# Side-chain swaps in a nanobody against a bacterial DUF4145 domain-containing protein

The starting design is a 125-residue nanobody that sets all three CDR loops against a mostly helical surface of its target, a bacterial DUF4145 domain-containing protein. All structures and binding outcomes here are computed, not measured.

Target sequence: MAKADYYRNALRLLFILVRGCDPFSDENFPNDVGVFDGEVKLQALDFWIRYPDYLADELLAKYVETGTRRYLDTACRIFDDEEPDLRRVPMLRNYFGAYEPIDTAIAHLKARGLVTPRTKPLGKAANHRDFLVSRSAFELVERIVAELPDFYWYESRVRLVLEMADGRGGGALKQRQHEQKEYHETRRGDLIPTIAERVRKRLADALEAANG

Starting nanobody sequence: EVQLLESGGGLVQPGGSLRLSCAASGFIFFQYAMSWVRQAPGKGPEWVSGIRYFGAFIYYARSVKGRFTISRDNSKNTLYLQMNSLRAEDTAVYYCARNDPFGPVRNLRGGFDYRGQGTLVTVSS

Folding the sequences together gives this model.
């Protein structure tokens, strides 16, 4: 993997962890200000960032449910900007759904004191990981956005994806993503396919109905 | 429901000081940049100052730089504006504003999605 690729991976995950964390305070961890719970949620949110066509489909579903025009307009902008073709970063299917091996990226963030992964037992279920997020991580994201305006896209996209997540945990988000036939039927080890053509047609129909 | 409740306004003589507070609720406060905006009688709104999440980045309008200090206490969900060396032209209603997270504002000067009802500051002899 090229250096630029894994720095981009680490950066994307950093924005998710920083924006998606809840308040945290513990005197044993004085430099940590947030907690992100957990890895399944991280993978589910990352999928919607990496697959703008699936995100646009979710926005369209939300528009149909709520009538909120901003969701329709944002889905249109995703396609007008050609994001499903230009920004998609394919993910493999594992047993549970879309997956990225994140250990290298997390290790880089940990080595820089930005993020601390913790393994917690969750009954009989597999090990559950959460992530402590440092004050330095918040400050780094702030600096990146303030000094590098092209990176504001990550800030904006992560917040949009978190809005679509609507407070749901990783399991619920993954279940929602499995409701897409193309996602669900992808074999283990294969890349999750695009749905851009189908969503483009649905979007065009929704626009005609909205505009009359 | 997002609520922003300003307090601390009043009448003060030129050269005096005043501290404004803004109590925030209905959202995760530390995840948002915040600003103060003021509106003098008969004028349009004017951005005064902005502060990011933990205060590493702070911005001021040229007219108040060196006299006003913005701060926030994330444990109390509260935004502050310390105003020193007040002048007659600082007379305005001061609004606490949340910066729109979807707005592309590098220095926080625009793009507000919520504001409070405001608190009146009058600087007069």
């Amino acid at each position: 993997m090229a250096k630029a690729d894994y720095y981009r991976n680490a950066l994307r995950l950093l924005f998710i962890l920083v924006r998606g964390c809840d308040p945290f305070s513990d005197e044993n961890f004085p430099n940590d200000v947030g907690v992100f719970d957990g890895e399944v949620k991280l993978q589910a949110l990352d999928f919607w960032i990496r697959y703008p066509d699936y995100l646009a489909d979710e926005l369209l579903a939300k528009y149909v449910e709520t009538g909120t025009r901003r969701y329709l307009d944002t889905a249109c902008r995703i396609f007008d900007d050609e994001e499903p073709d230009l920004r998609r970063v394919p993910m493999l299917r594992n047993y549970f759904g879309a997956y990225e091996p994140i250990d290298t990226a997390i290790a880089h963030l940990k080595a820089r004191g930005l993020v601390t992964p913790r393994t917690k037992p969750l009954g009989k279920a597999a090990n559950h990981r959460d992530f402590l997020v440092s004050r330095s991580a918040f400050e780094l994201v702030e600096r990146i956005v303030a000094e590098l305006p092209d990176f504001y896209w990550y800030e904006s996209r992560v917040r949009l994806v978190l809005e679509m997540a609507d407070g749901r945990g990783g399991g619920a988000l993954k279940q929602r993503q499995h409701e897409q036939k193309e996602y669900h039927e992808t074999r283990r080890g294969d890349l999750i396919p695009t749905i851009a053509e189908r969503v483009r047609k649905r979007l065009a129909d929704a626009l005609e109905a909205a505009n009359g | 429901e997002v609520q922003l409740l300003e307090s601390g306004g009043g009448l003060v003589q030129p050269g005096g000081s005043l501290r404004l507070s803004c109590a925030a609720s209905g959202f995760i406060f530390f995840q948002y940049a915040m600003s103060w905006v003021r509106q003098a009688p008969g004028k349009g709104p004017e951005w005064v100052s902005g502060i990011r999440y933990f205060g590493a980045f702070i911005y001021y309008a040229r007219s108040v730089k060196g006299r006003f200090t913005i701060s926030r206490d994330n444990s109390k969900n509260t935004l502050y504006l310390q105003m020193n060396s007040l002048r007659a032209e600082d007379t305005a209603v001061y609004y606490c504003a949340r910066n729109d997270p979807f707005g592309p504002v590098r220095n926080l000067r625009g793009g507000f999605d919520y504001r409070g009802q405001g608190t009146l500051v009058t600087v007069s002899s």

Numbering is sequential along each chain and follows no antibody scheme. In CDR1, Ile28, Phe30 and Gln31 lie along the target's stretch from Val18 to Pro23. In CDR2, Arg52, Tyr53, Phe54 and Phe57 cover the helical surface around target Phe138 and Glu142. CDR3 reaches target Tyr152, Arg159 and their neighbours. Each mutant is built on, and compared with, the best design so far, called the working design.

## F54D and A56Y

Following F54D and A56Y, the nanobody is predicted to bind far more weakly. Phe54 rests against target Val33, Arg135 and Phe138, while Ala56 only grazes target Glu139 and Glu142. The mutant has no reliable pose. Aspartate may suit the partly nonpolar patch poorly, or tyrosine may be too large. The starting design remains the working design.

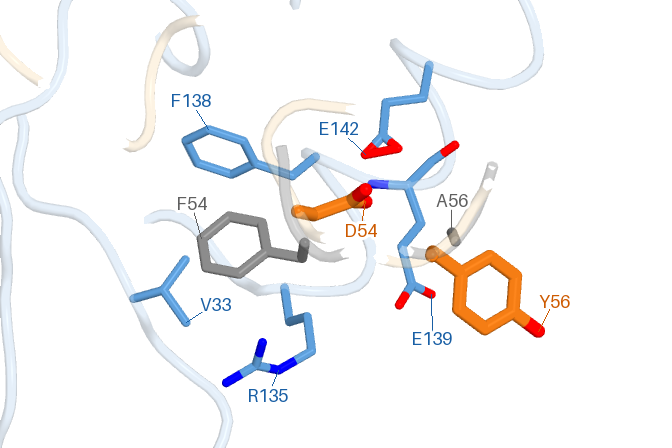
F54D and A56Y laid onto the earlier pose, with old side chains gray, new ones orange, and target Val33, Arg135, Phe138, Glu139 and Glu142 blue. The close-ups each come from a single predicted structure, whose polar contacts are dashed; the discussion ignores those that don't recur across predictions.

## F57R and P101N

The predicted consequence of F57R and P101N for complex formation is a large loss. Phe57 lies across target Glu142, Arg143 and Ala146. Pro101 touches target Arg159, and its backbone hydrogen-bonds to target Tyr152. With both rings replaced by flexible polar side chains, the nanobody cannot be placed confidently. Both swaps are dropped.

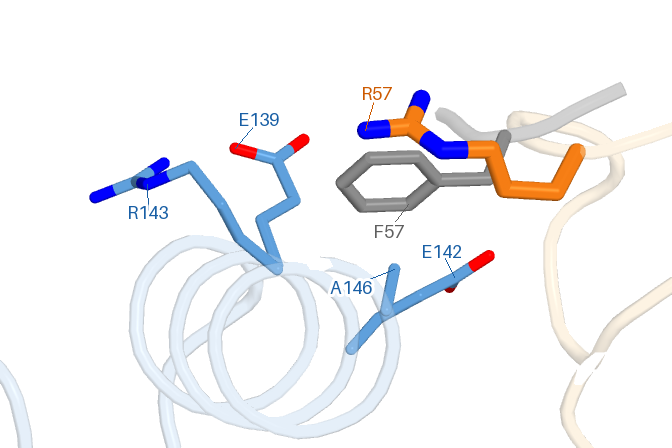
F57R beside target Glu139, Glu142, Arg143 and Ala146.

## P101L and R106V

Against the working design, P101L and R106V are predicted to leave the nanobody a much poorer binder. Besides changing Pro101, this mutant removes Arg106, which touches target Pro149 and hydrogen-bonds to the backbone of target Ala146. A valine side chain cannot make that bond, but no dependable pose shows which change matters. Neither is kept.

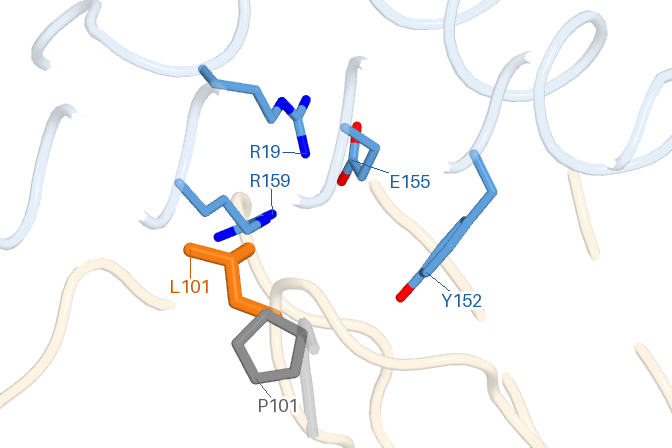
P101L laid onto the earlier pose, with target Arg19, Tyr152, Glu155 and Arg159.

## V105P

Following V105P, the modelled complex shows essentially unchanged binding. Neither valine nor proline makes a lasting target contact at this CDR3 position, and the loop appears to tolerate the stiffer residue. The working design keeps Val105.

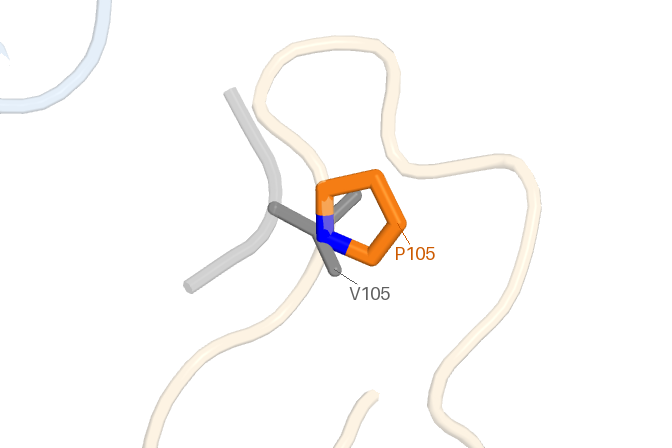
V105P, with no target residue close enough to be drawn.

## A56H and G103F

With A56H and G103F, the nanobody is expected to bind more weakly. Ala56 sits at the edge of target Glu139 and Glu142, and the Gly103 backbone hydrogen-bonds to target Tyr152. A ring could crowd either site, although the mutant's placement is too uncertain to tell. Both swaps are set aside.

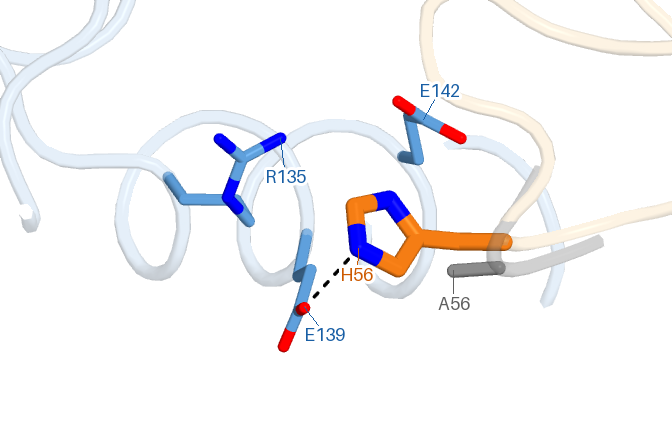
A56H near target Arg135, Glu139 and Glu142.

## R52K and F57I

For R52K with F57I, the computed effect on complex formation is a large loss. Arg52 and Phe57 both lean on target Glu142, and Phe57 extends to target Arg143 and Ala146. Lysine preserves the charge and isoleucine the nonpolar character, yet no convincing pose emerges, suggesting that shape matters at one or both sites. Neither swap is kept.

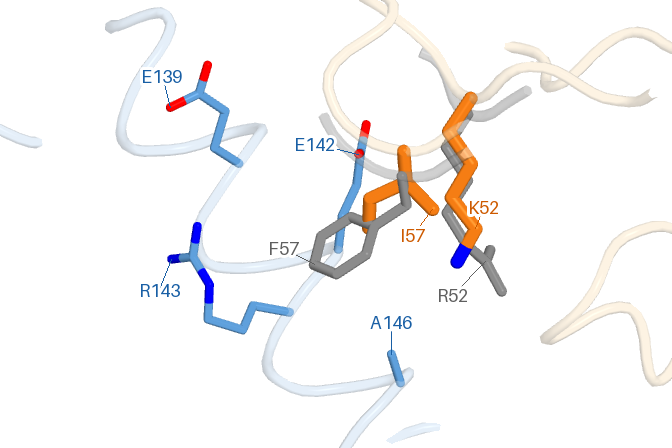
R52K and F57I with target Glu139, Glu142, Arg143 and Ala146.

## Y53W

Relative to the working design, Y53W is predicted to give a much poorer binder. Tyr53 hydrogen-bonds to target Arg19 and Glu155 and nestles against target Arg19, Phe138 and Glu142. Tryptophan is larger and lacks the hydroxyl, which may explain why the mutant finds no settled position. Tyr53 stays.

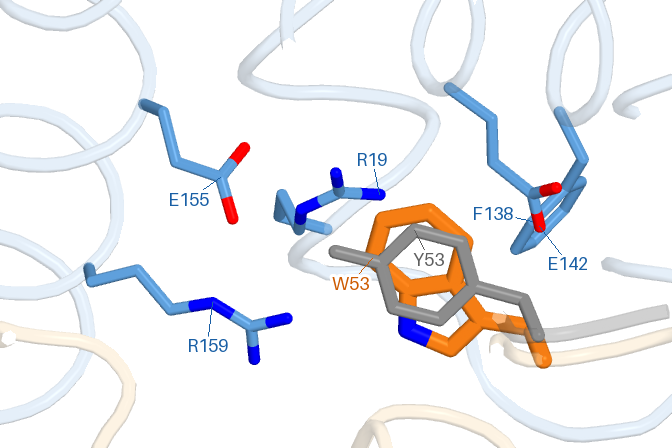
Y53W among target Arg19, Phe138, Glu142, Glu155 and Arg159.

## R52H

Following R52H, the modelled complex shows impaired binding. Histidine still rests on target Glu142, but the neighbouring Tyr53 loses its hydrogen bond to target Arg19. The cost may therefore be indirect, with the new ring disturbing how CDR2 sits. The swap is dropped.

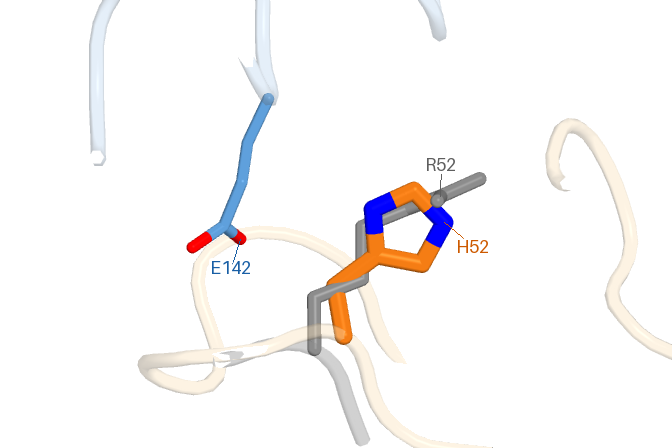
R52H beside target Glu142.

## Y32Q

After Y32Q, the nanobody is predicted to bind more weakly. Both residues merely brush target Arg159, but Ile28 loses contact with target Pro23, and Phe54 with target Arg135. The CDR1 tyrosine may help position the binding loops despite touching little itself. It is retained.

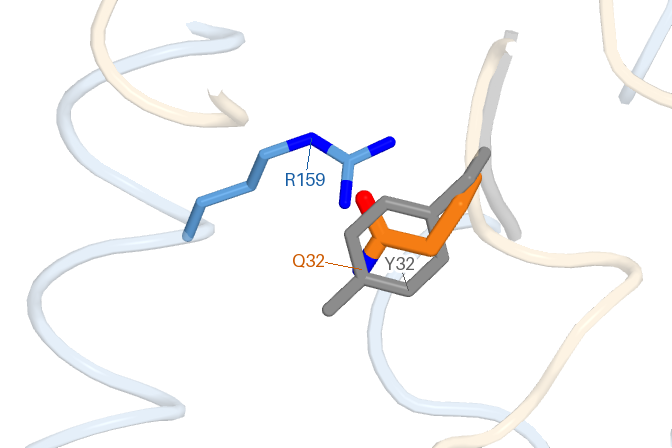
Y32Q near target Arg159.

## F102Y

F102Y makes little predicted difference to complex formation. Tyrosine preserves the packing against target Arg159 and Leu160 and adds hydrogen bonds to target Glu163 and the Arg159 backbone. Meanwhile, Gln31 loses contact with target Phe138. That loss, or the cost of stripping water from the hydroxyl, may offset the new bonds. Phe102 stays.

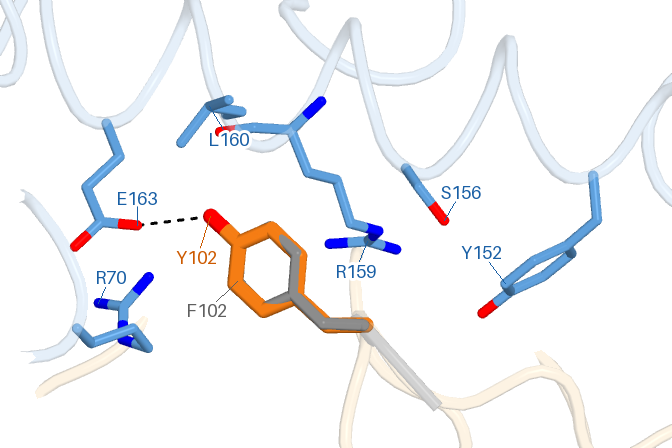
F102Y with target Tyr152, Ser156, Arg159, Leu160 and Glu163.

## Y53H and P101L

Against the working design, Y53H and P101L are predicted to make a poorer binder. His53 hydrogen-bonds to target Arg19 and Glu142, but gives up tyrosine's bond to Glu155 and its packing against Arg19 and Phe138. The nanobody's Gln31 also loses its bond to the target Arg19 side chain. Leu101 keeps proline's contacts, which points tentatively to position 53. Neither swap is carried forward.

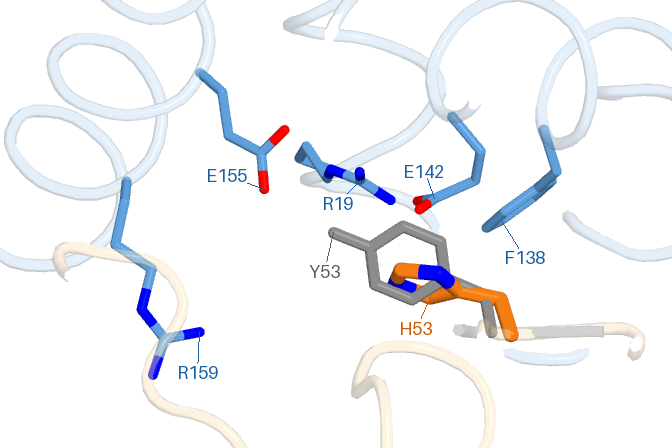
Y53H among target Arg19, Phe138, Glu142, Glu155 and Arg159.

## Y53L and F54Y

Following Y53L and F54Y, computed binding is severely impaired. Leucine cannot reproduce the Tyr53 hydrogen bonds to target Arg19 and Glu155, and F54Y adds a hydroxyl to a ring that lies against target Val33 and Phe138. Either could account for the lack of a reliable pose. Both are dropped.

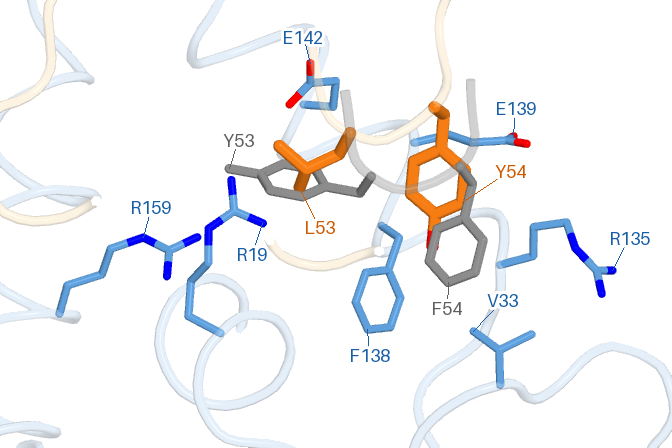
Y53L and F54Y with target Arg19, Val33, Arg135, Phe138 and Glu142.

## P101T

With P101T, the nanobody is expected to bind far more weakly. No trustworthy pose remains in which to trace the contacts with target Tyr152 and Arg159. Leucine keeps those contacts when paired with Y53H, so losing the proline ring is probably not the whole cause. Threonine's polarity or its branching near the backbone may contribute. Pro101 stays.

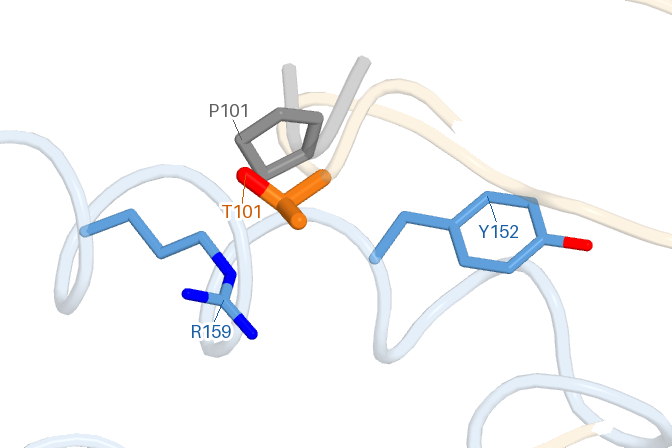
P101T beside target Tyr152 and Arg159.

## Q31L

The predicted consequence of Q31L is a large loss in complex formation. Gln31 hydrogen-bonds to the backbone of target Val18, Arg19 and Cys21, and to the Arg19 side chain. Leucine has no polar group to replace the amide, a likely reason that the mutant cannot be placed with confidence. Gln31 is retained.

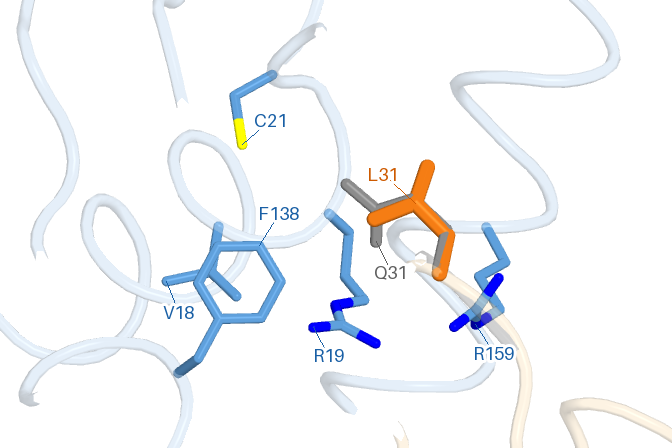
Q31L laid onto the earlier pose, with target Val18, Arg19, Cys21, Phe138 and Arg159.

## F30Y and Q31E

Compared with the working design, the F30Y and Q31E mutant is predicted to be a much poorer binder. Phe30 lies against target Asp22, Pro23 and Phe138. At position 31, glutamate keeps glutamine's shape but cannot donate hydrogen bonds to backbone carbonyls. The pose is unresolved, and the pair does not separate the two effects. Neither swap is kept.

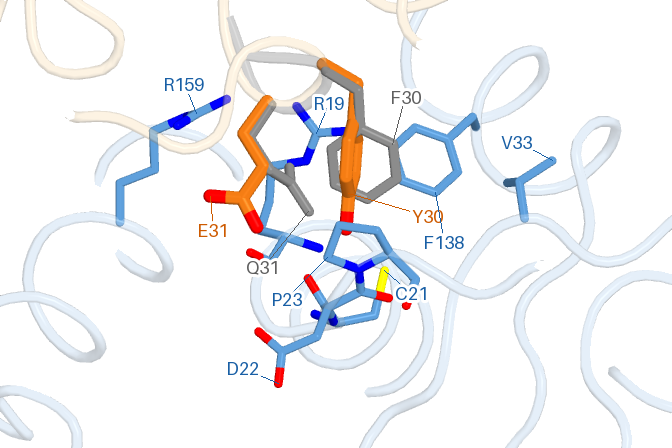
F30Y and Q31E laid onto the earlier pose, with target Arg19, Cys21, Asp22, Pro23 and Phe138.

## F30Y

Following F30Y alone, modelled binding is severely impaired. One added hydroxyl leaves the nanobody without a dependable pose, perhaps because the site by target Asp22, Pro23 and Phe138 lacks room for it. The preceding loss therefore cannot be assigned to Q31E. Phe30 stays.

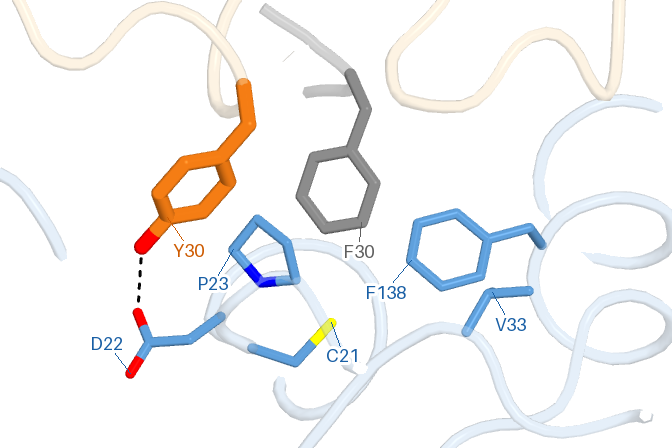
F30Y with target Cys21, Asp22, Pro23, Val33 and Phe138.

## G103V and P104N

Following G103V and P104N, the nanobody is predicted to bind far more strongly. Asn104 rests on target Tyr152 as proline does, while Val103 only skims it and lacks glycine's backbone hydrogen bond. Phe102 gains a contact with target Ser156. These small changes do not explain so large a gain. Replacing flexible glycine and rigid proline may let CDR3 settle differently, but neither swap can be credited alone. Both enter the working design.

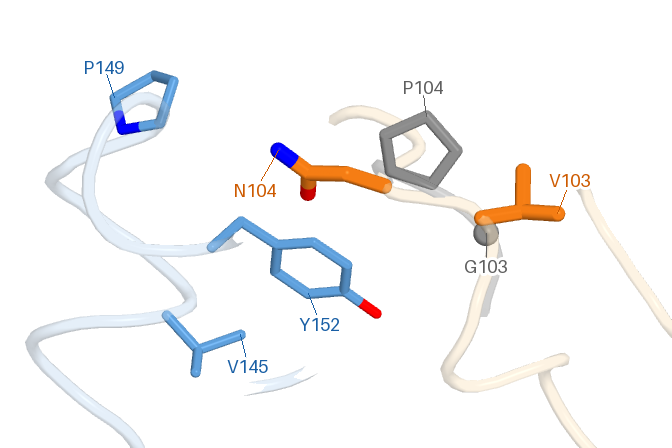
G103V and P104N near target Val145, Pro149 and Tyr152.

## R52G

The predicted consequence of R52G for the updated working design is a gain in complex formation. Glycine gives up most of arginine's contact with target Glu142, while Val103 gains a backbone hydrogen bond to target Tyr152. Removing the side chain may let the loops seat better, a relief that the bulkier histidine, tried with the earlier CDR3, may not offer. The swap is kept.

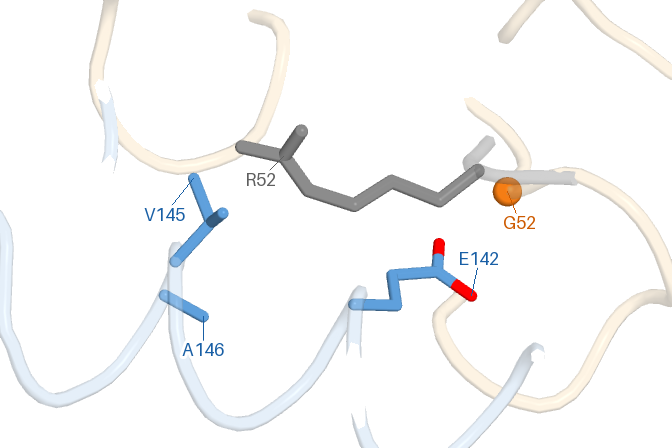
R52G near target Glu142, Val145 and Ala146.

## The design with R52G, G103V and P104N

The best design overall carries these three swaps. It is predicted to bind far better than the starting design, with a confidently modelled interface.

Final nanobody sequence: EVQLLESGGGLVQPGGSLRLSCAASGFIFFQYAMSWVRQAPGKGPEWVSGIGYFGAFIYYARSVKGRFTISRDNSKNTLYLQMNSLRAEDTAVYYCARNDPFVNVRNLRGGFDYRGQGTLVTVSS

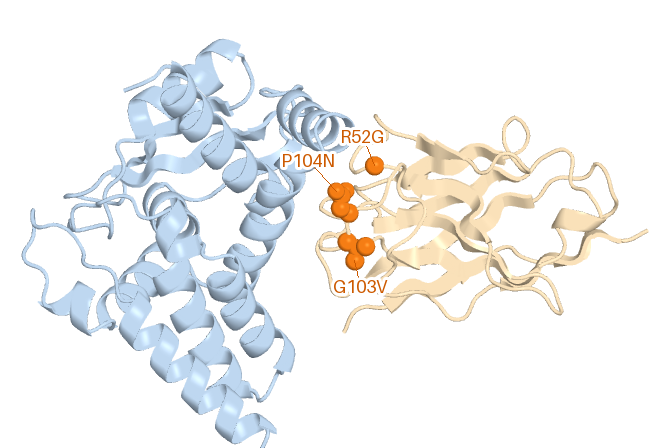
The whole final complex, with the target pale blue, the nanobody pale orange, and the changes R52G, G103V and P104N as orange spheres.

## What this target wants from a binder

The predictions favor aromatic side chains around target Phe138 and Glu142, supplied by the nanobody's Phe30, Tyr53, Phe54 and Phe57, together with the Gln31 amide bonded to the target backbone. Single swaps argue against a hydroxyl on the ring at 30, leucine at 31 and a larger ring at 53. Support for Phe54 and Phe57 comes only from their contacts and from paired swaps. In the final model, Tyr53 packs without its initial hydrogen bonds, so its fit may matter more than those bonds.

In CDR3, the predictions favor Pro101 against target Arg159, phenylalanine or tyrosine at 102 against target Arg159 and Leu160, and Val103 paired with Asn104 beside target Tyr152. They disfavor threonine at 101 and, in CDR1, glutamine in place of Tyr32. At position 52 they favor glycine and disfavor histidine, and the nearby target Glu142 does not appear to need a positive partner there.